How does a small protein grip a surface that is part charged helix and part exposed strand? This site on the NTF2-related export protein from Dictyosteliales mixes acids, lysines, hydrophobic side chains and open backbone, and a partner has to make up for the water it strips from each polar group. Our starting point is a 76-residue minibinder. Every structure and binding effect described here is a computational prediction, not a measurement.

Target sequence: MFSNLNTNSTNALTEQQKKIIQNTTDKAETFVKDYYYHLYDTNRKEVVKLYKDISISIWNGTECKGITNIEKLLSEIPTSNHSVECYDCQPVTSDDPENPNILIVTSGKVTYNVQSSHSFHHTFLLIKDPTTQNLCISYDCLRLTS

Starting binder: GRISLREFVDQVDAEELAHMSRRELTALLDENGIFALRFHYMERGNERIYRPQTEEGELVVRIDKRRKEAEVEIVR

Computed backbone of the complex, before any changes:
Amino acid sequence: MFSNLNTNSTNALTEQQKKIIQNTTDKAETFVKDYYYHLYDTNRKEVVKLYKDISISIWNGTECKGITNIEKLLSEIPTSNHSVECYDCQPVTSDDPENPNILIVTSGKVTYNVQSSHSFHHTFLLIKDPTTQNLCISYDCLRLTS
Amino acid sequence: GRISLREFVDQVDAEELAHMSRRELTALLDENGIFALRFHYMERGNERIYRPQTEEGELVVRIDKRRKEAEVEIVR
Repeated sequence: MFSNLNTNSTNALTEQQKKIIQNTTDKAETFVKDYYYHLYDTNRKEVVKLYKDISISIWNGTECKGITNIEKLLSEIPTSNHSVECYDCQPVTSDDPENPNILIVTSGKVTYNVQSSHSFHHTFLLIKDPTTQNLCISYDCLRLTS
Repeated sequence: GRISLREFVDQVDAEELAHMSRRELTALLDENGIFALRFHYMERGNERIYRPQTEEGELVVRIDKRRKEAEVEIVR
């Protein structure tokens, strides 16, 4: 799970490794603050492009694996408006230290159909797609908490 | 050069912190040799909070957006 966080010392990292981690963190921040929820709320059909066939997406207890099932789930979730109040992001060591994975946890409020409001907690694992060099979602899990 | 997290807190200008973005704070810490591996951000109402996690502990920067004031402390 988060085992790599306990084994790393920042003093052991090279300057290049620190730069990679900071650039990755900046991309993750942009992803959750500016991109993902905005896309989700305004152009839902494009969200599936962020996933791969190996991806697992869980929405409030409903689990879907793969692009076809995730697309279907996304189409069944009501029109939404997310307001992100908090986020945490951190690199997680991968098999390739030049391309760390990213763990992101967000929380905030979501309103469905402009009338049903809930608190939510959302976890993402982002990985780099080796073919496009873009970040994609390997796993995400959203839980309505109120 | 490199300074401790306590030295950073003792030296930093709170007025300057009150106007910083997350990226600017990370850059300032890096200039002082302090690297944050994990980062927590919260913005709710009039308050913005940055909580970078370093090897020496967690720095908490609380910004009052209307007053343009910041408080900073170390949590270990």

Replacements are always in the binder, and each variant is made from the best design so far, the parent sequence.

## Glutamine at 55

Glu55, in a loop, hydrogen-bonds to and rests against the target's Ser9 and Thr10. How would you describe the impact of glutamine in place of Glu55?

Prediction: Negligible, most likely. Gln55 only grazes target Asn11, so the original bonds seem to add little. The parent sequence stays.

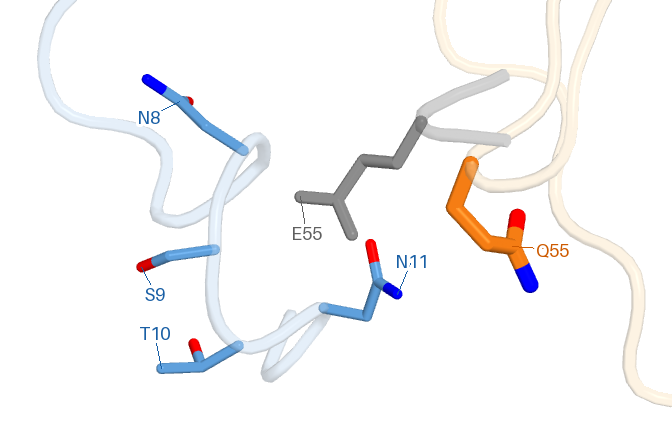
Glutamine (orange) in place of Glu55 (gray), with target Ser9, Thr10 and Asn11 in blue. Throughout, dashed lines are the polar contacts of just the one model drawn; the text follows the consensus of the predictions, so the two can differ.

## Asparagine at 55

Is the shorter asparagine in place of Glu55, beside the same target residues, bad news for binding?

Prediction: No, it's neutral news. Asn55 makes no lasting contact, again suggesting a dispensable interaction. Glu55 remains.

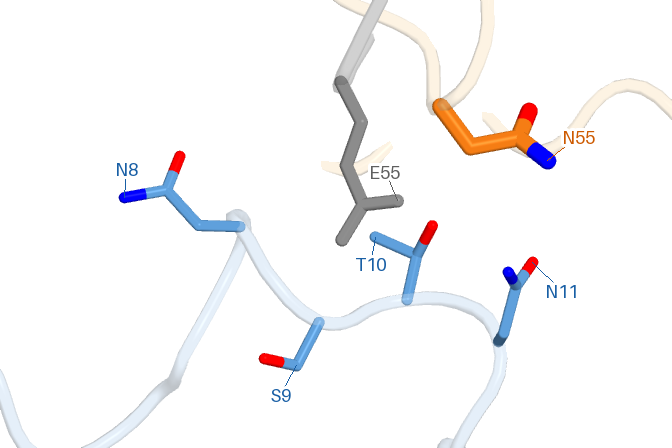
Asparagine in place of Glu55, near target Ser9 and Thr10.

## Lysine at 23

Arg23, in the binder's third helix, forms a salt bridge with target Asp26 and a hydrogen bond with target Thr30. With lysine in place of Arg23, does the binder hold on more or less avidly?

Prediction: Apparently neither. Lys23 lies against Asp26 without either polar bond, at no evident cost. Arginine stays.

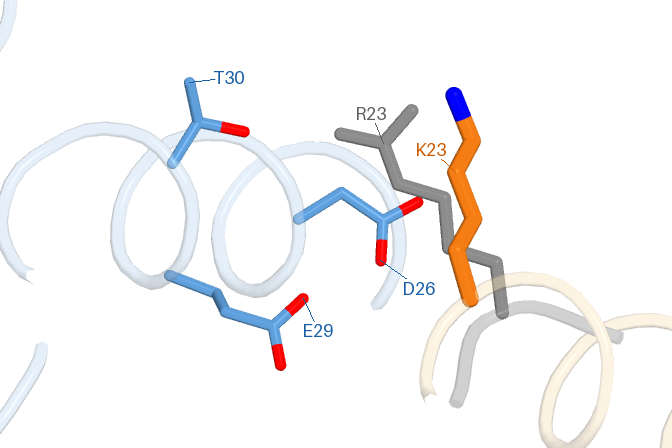
Lysine in place of Arg23, near target Asp26, Glu29 and Thr30.

## Positions 22, 35 and 37

Arg22, in the same helix, forms salt bridges with target Asp26 and Glu29. Loop residue Phe35 nestles among target Thr10, Leu13, Lys18, Ile21 and Gln22, while Leu37, in the first strand, also touches Ile21. Do we lose affinity with leucine in place of Arg22, alanine in place of Phe35 and arginine in place of Leu37?

Prediction: Yes, affinity falls sharply, and the variant is dropped. No reliable bound arrangement emerges. Lost charge pairing and lost hydrophobic contact could both contribute.

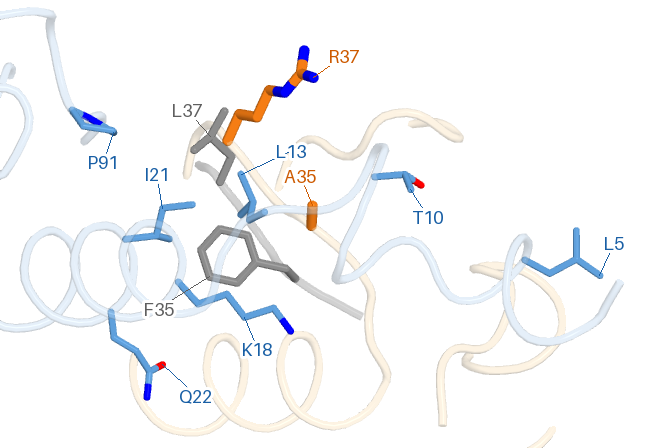
Alanine in place of Phe35 and arginine in place of Leu37, near target Lys18, Ile21 and Gln22.

## Glutamate at 22

Arg22 pairs with two target acids. With just glutamate in place of Arg22, is binding increased, decreased or unchanged?

Prediction: Greatly decreased. The binder cannot be placed with confidence, plausibly because target Asp26 and Glu29 repel the new acid. Arginine is kept.

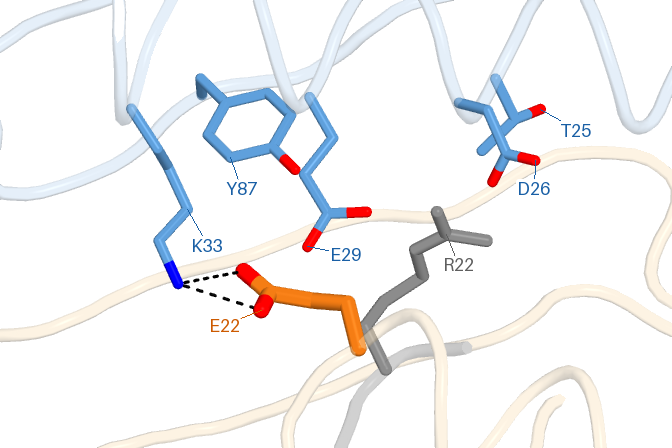
Glutamate in place of Arg22, near target Asp26 and Glu29.

## Valine at 22

Facing those same acids, is uncharged valine in place of Arg22 harmful or helpful?

Prediction: Harmful, apparently, though less so than glutamate. The bound arrangement is again uncertain. Valine brings no charge repulsion, so the loss suggests that arginine itself contributes, and it stays.

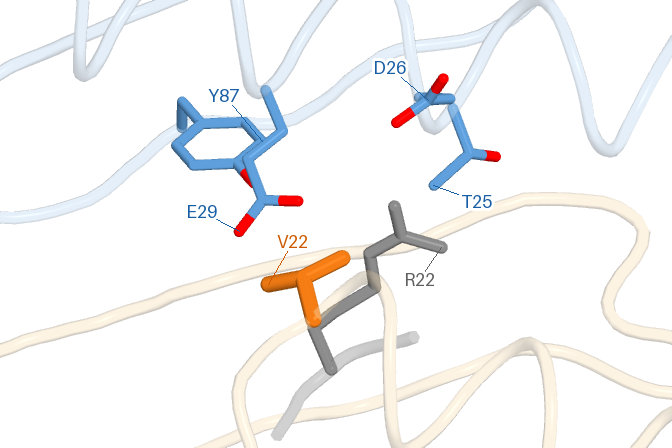
Valine in place of Arg22, near target Thr25, Asp26 and Glu29.

## Glutamate at 41

Tyr41, in the first strand, leans on target Tyr87 and pairs with its backbone. What is the impact of glutamate in place of Tyr41?

Prediction: Strongly positive, most likely. Glu41 keeps the backbone bond and adds a salt bridge to target Lys33, which probably outweighs having target Glu29 nearby. Elsewhere contacts shift: binder His40 gains target Cys86, while binder Arg23 loses its salt bridge to target Asp26. This variant becomes the parent sequence.

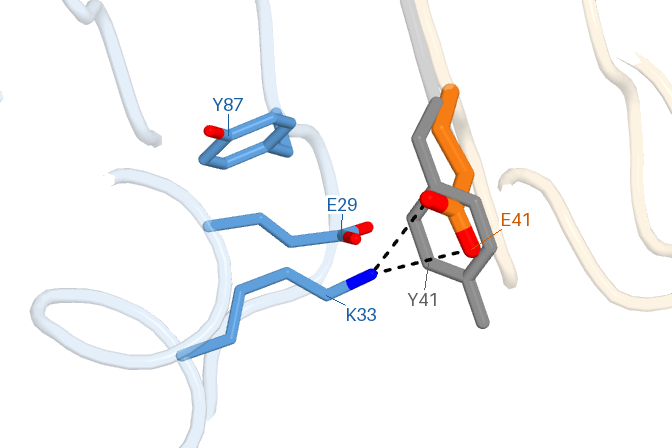
Glutamate in place of Tyr41, near target Glu29, Lys33 and Tyr87.

## Positions 42, 44 and 55

Along that strand, Met42 touches target Cys86 and Arg44 forms a salt bridge with target Glu85. Glu55 now has no stable partner. Is it bad news to put serine in place of Met42, isoleucine in place of Arg44 and alanine in place of Glu55?

Prediction: No, it's neutral. Ser42 and Ile44 touch the same neighbors, perhaps enough to offset the missing salt bridge, and Ala55 only skims the target. None is adopted here.

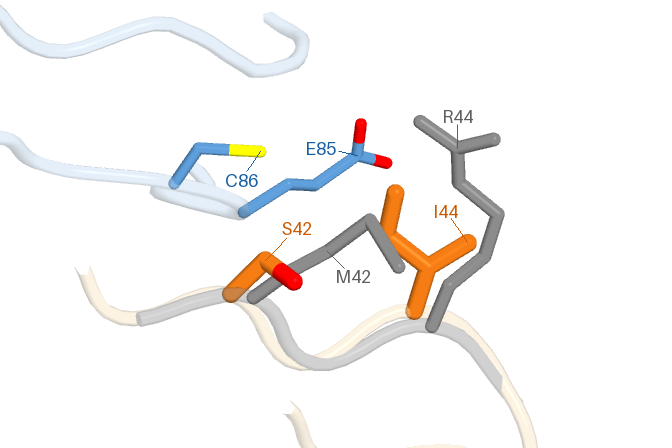
Serine in place of Met42 and isoleucine in place of Arg44, near target Glu85 and Cys86.

## Aspartate at 43

Glu43 pairs backbone to backbone with target Glu85. With aspartate in place of Glu43, does the binder bind more or less avidly?

Prediction: More avidly, it seems. The backbone bond persists, binder Arg44 settles against Glu85, and binder Arg23 regains its salt bridge to target Asp26. The shorter acid may help the strand seat itself. Asp43 is carried forward.

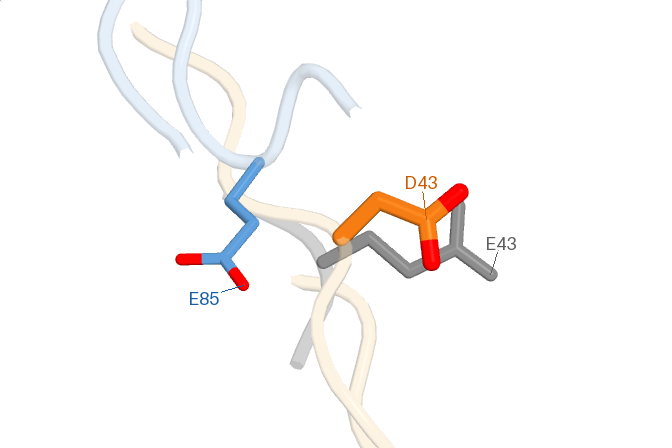
Aspartate in place of Glu43, near target Glu85.

## Phenylalanine at 37

Leu37 now contacts target Ile21 and Pro91. If we put phenylalanine in place of Leu37, do we lose affinity?

Prediction: No, affinity is kept. The ring meets target Asn6 and Thr10 instead, apparently an even trade. Leucine stays.

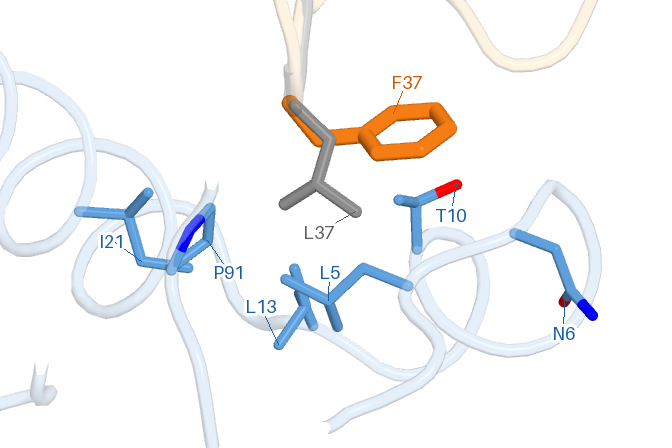
Phenylalanine in place of Leu37, near target Asn6, Thr10, Ile21 and Pro91.

## Positions 26, 35 and 42

Helical Thr26 brushes target Gln22, Phe35 covers target Lys18 and Ile21, and Met42 meets target Cys86. How would you classify binding with serine in place of Thr26, valine in place of Phe35 and serine in place of Met42?

Prediction: Increased. The smaller residues keep those contacts, and binder Arg22 now presses against target Thr25, Asp26 and Glu29, although binder Leu37 leaves target Pro91. Less bulk may let the helix sit closer, but no single replacement can claim the credit. All three join the parent sequence.

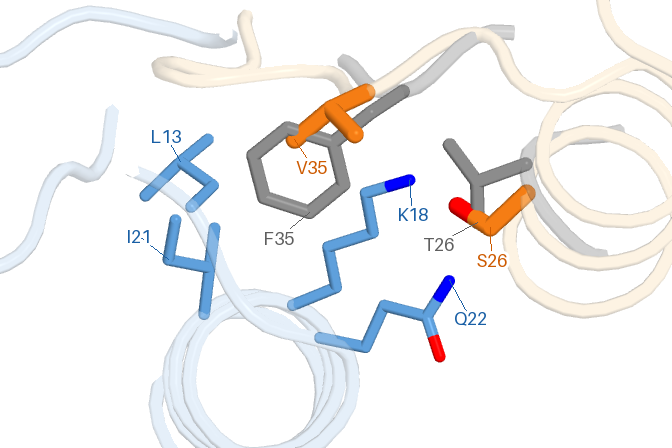
Valine in place of Phe35 and serine in place of Thr26, near target Lys18, Ile21 and Gln22.

## Positions 2, 39 and 40

Loop residue Arg2 currently has no stable contact. Phe39 touches target Thr25 and pairs with target Cys89, while His40 lies on target Cys86 and Asp88, hydrogen-bonding to the latter. Are lysine in place of Arg2, tyrosine in place of Phe39 and methionine in place of His40 harmful or helpful?

Prediction: Neither, apparently. Lys2 stays unengaged, Tyr39 adds packing against target Tyr87 and Cys89, and Met40 keeps its neighbors without the hydrogen bond. Binder Asp30 loses target Gln22, so gains and losses may cancel. The parent sequence stands.

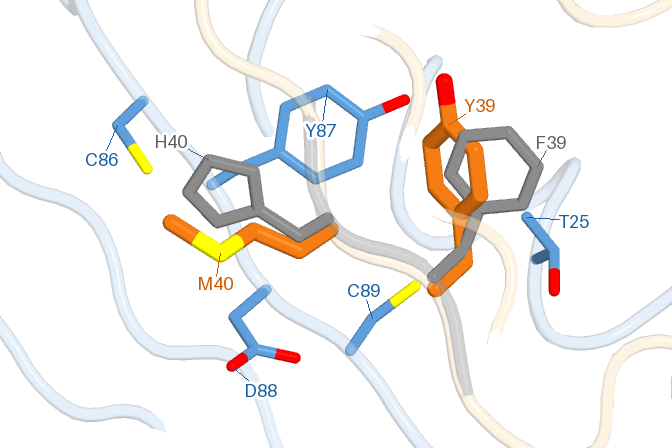
Tyrosine in place of Phe39 and methionine in place of His40, near target Thr25 and Cys86 through Cys89.

## Leucine at 30

Asp30, in the third helix, touches and hydrogen-bonds to target Gln22. How would you describe the impact of leucine in place of Asp30?

Prediction: Positive, most likely. Leu30 lies against both Lys18 and Gln22 of the target, and the backbone of binder Gly33 gains a hydrogen bond to that lysine. These polar residues have hydrocarbon stems, which probably suit leucine. Leu30 is carried forward.

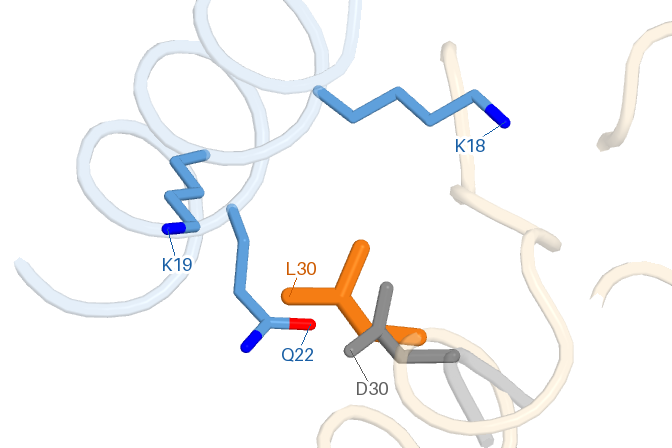
Leucine in place of Asp30, near target Lys18, Lys19 and Gln22.

## Positions 2, 11 and 31

Arg2 now sits near the like-charged target Lys18, while helical Gln11 and Glu31 make no lasting target contact. Is it bad news to have leucine in place of Arg2, arginine in place of Gln11 and lysine in place of Glu31?

Prediction: Yes, binding suffers. None of the new residues engages the target, and the contacts don't explain the loss. The variant is set aside.

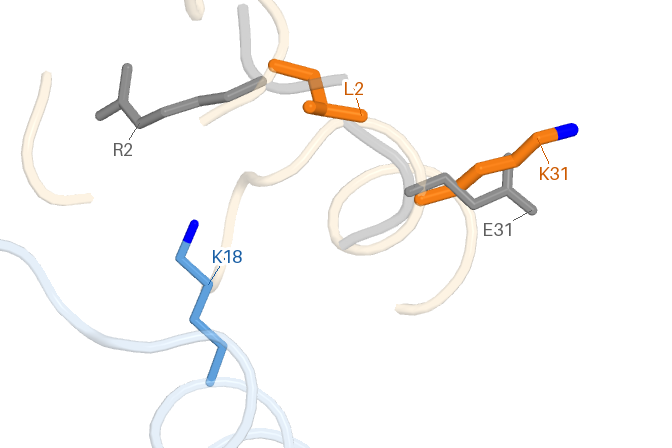
Leucine in place of Arg2 and lysine in place of Glu31, with target Lys18.

## Lysine at 23, in a new setting

Arg23 now bridges target Asp26 and Glu29 and hydrogen-bonds to target Thr30. With lysine in place of Arg23, is binding more or less avid?

Prediction: Apparently neither; it looks unchanged. Lys23 only brushes the acids, while binder Arg2 gains a salt bridge to target Glu15. That may compensate, or Arg23's bonds may simply matter little. Arginine remains.

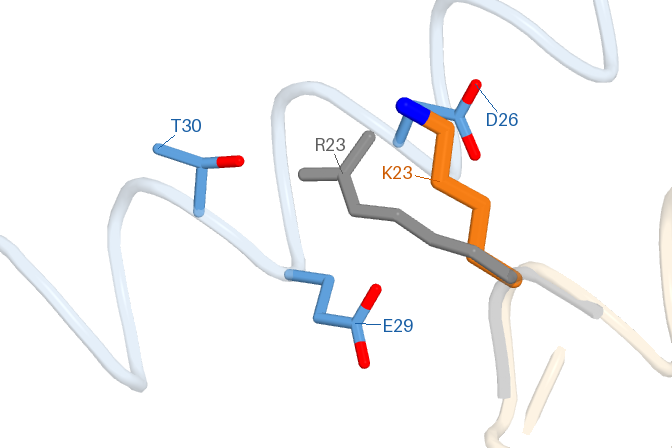
Lysine in place of Arg23, beside target Asp26, Glu29 and Thr30.

## Phenylalanine at 52

Pro52, in the second strand, has no regular contact with the target. Does phenylalanine in place of Pro52 cost affinity?

Prediction: Yes, affinity falls. Phe52 finds no partner either, and despite small contact gains elsewhere, binder Arg22 loses its snug fit against target Thr25, Asp26 and Glu29. Proline may support the shape that positions that helix, and it stays.

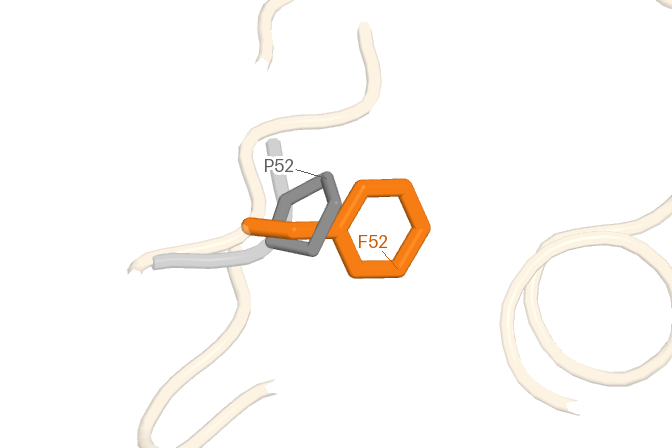
Phenylalanine in place of Pro52, with no target residue close enough to draw.

## Isoleucine at 44

Arg44 rests against target Glu85. With isoleucine in place of Arg44, is binding increased, decreased or unchanged?

Prediction: Unchanged. Ile44 makes the same contact, suggesting that positive charge is optional here. The parent sequence is retained.

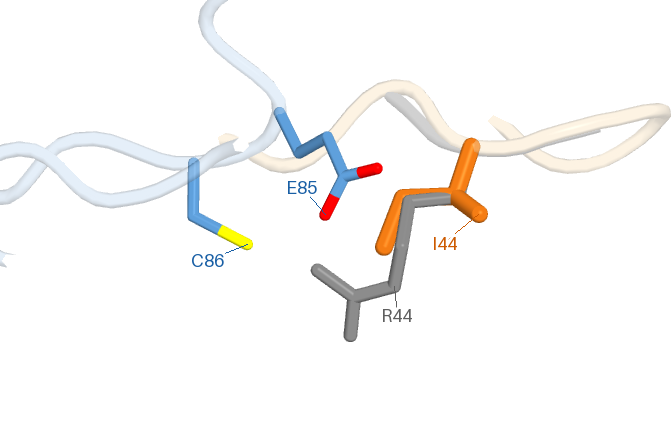
Isoleucine in place of Arg44, near target Glu85 and Cys86.

## Leucine at 42

Ser42 sits against target Cys86. Is leucine in place of Ser42 harmful or helpful?

Prediction: Very harmful, apparently. Leu42 still touches Cys86, but binder His40 no longer does, and binder Arg22 loses packing against target Thr25 and Asp26. Flexible methionine is tolerated here, so leucine's branched shape, more than its size, may wedge the surfaces apart. Serine stays.

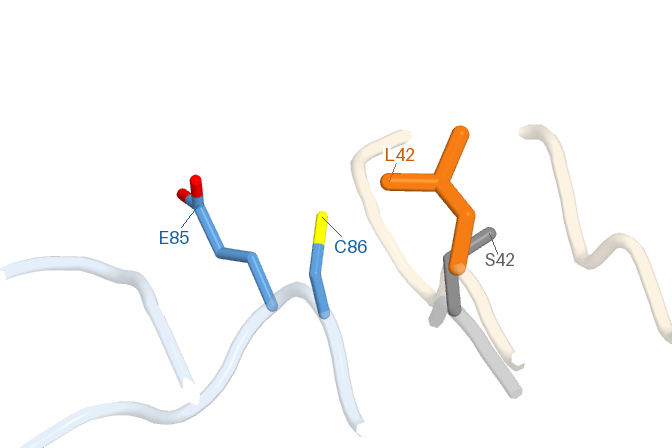
Leucine in place of Ser42, near target Glu85 and Cys86.

## Valine at 74

Ile74, in the fourth strand, makes no persistent target contact. What impact does valine in place of Ile74 have?

Prediction: Negligible, most likely. Val74 is also off the interface, and the fold presumably tolerates one carbon fewer. Isoleucine is kept.

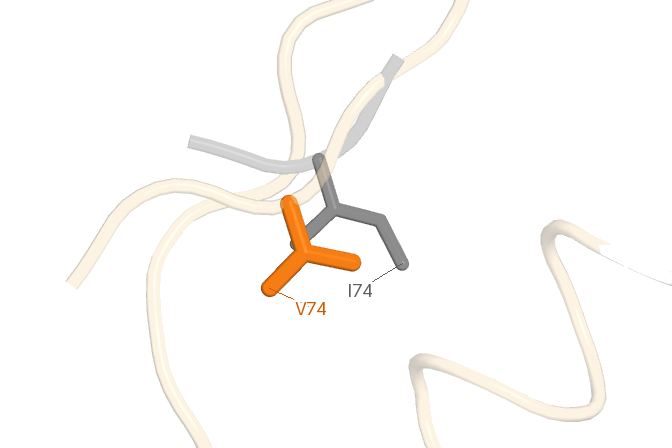
Valine in place of Ile74, with no target residue near enough to show.

## What the target asks of a binder

The best design carries Ser26, Leu30, Val35, Glu41, Ser42 and Asp43. It is predicted to bind far better than the start, with a confidently modelled interface.

Final binder: GRISLREFVDQVDAEELAHMSRRELSALLLENGIVALRFHESDRGNERIYRPQTEEGELVVRIDKRRKEAEVEIVR

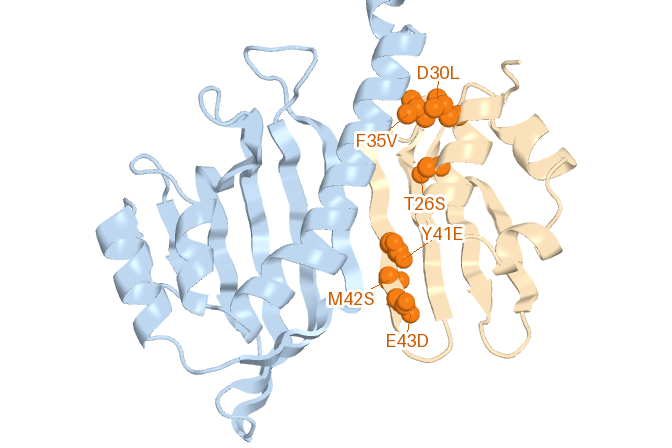
The final complex, with the target pale blue, the binder pale orange and side chains that differ from the start as orange spheres.

The predictions favor a binder strand whose positions 39, 41 and 43 pair with the backbone of target Cys89, Tyr87 and Glu85. Glutamate at 41, within reach of target Lys33, gives the largest predicted gain, and aspartate does better than glutamate at 43. Serine fits at 42, against target Cys86.

Against the target's helix, they favor arginine at binder position 22 to meet Asp26 and Glu29, and leucine at 30 to cover target Lys18 and Gln22. Valine at 35 is enough to reach target Ile21, although the benefit of smaller residues at 26, 35 and 42 is seen only as a group. Binder positions 23, 44 and 55 tolerate the replacements tried, a reminder that a modelled polar bond need not add affinity.

The predictions argue against glutamate or valine at 22, leucine at 42 and phenylalanine in place of Pro52. That last result, like the combined replacements at 2, 11 and 31, suggests that residues with little or no target contact are not automatically safe to change.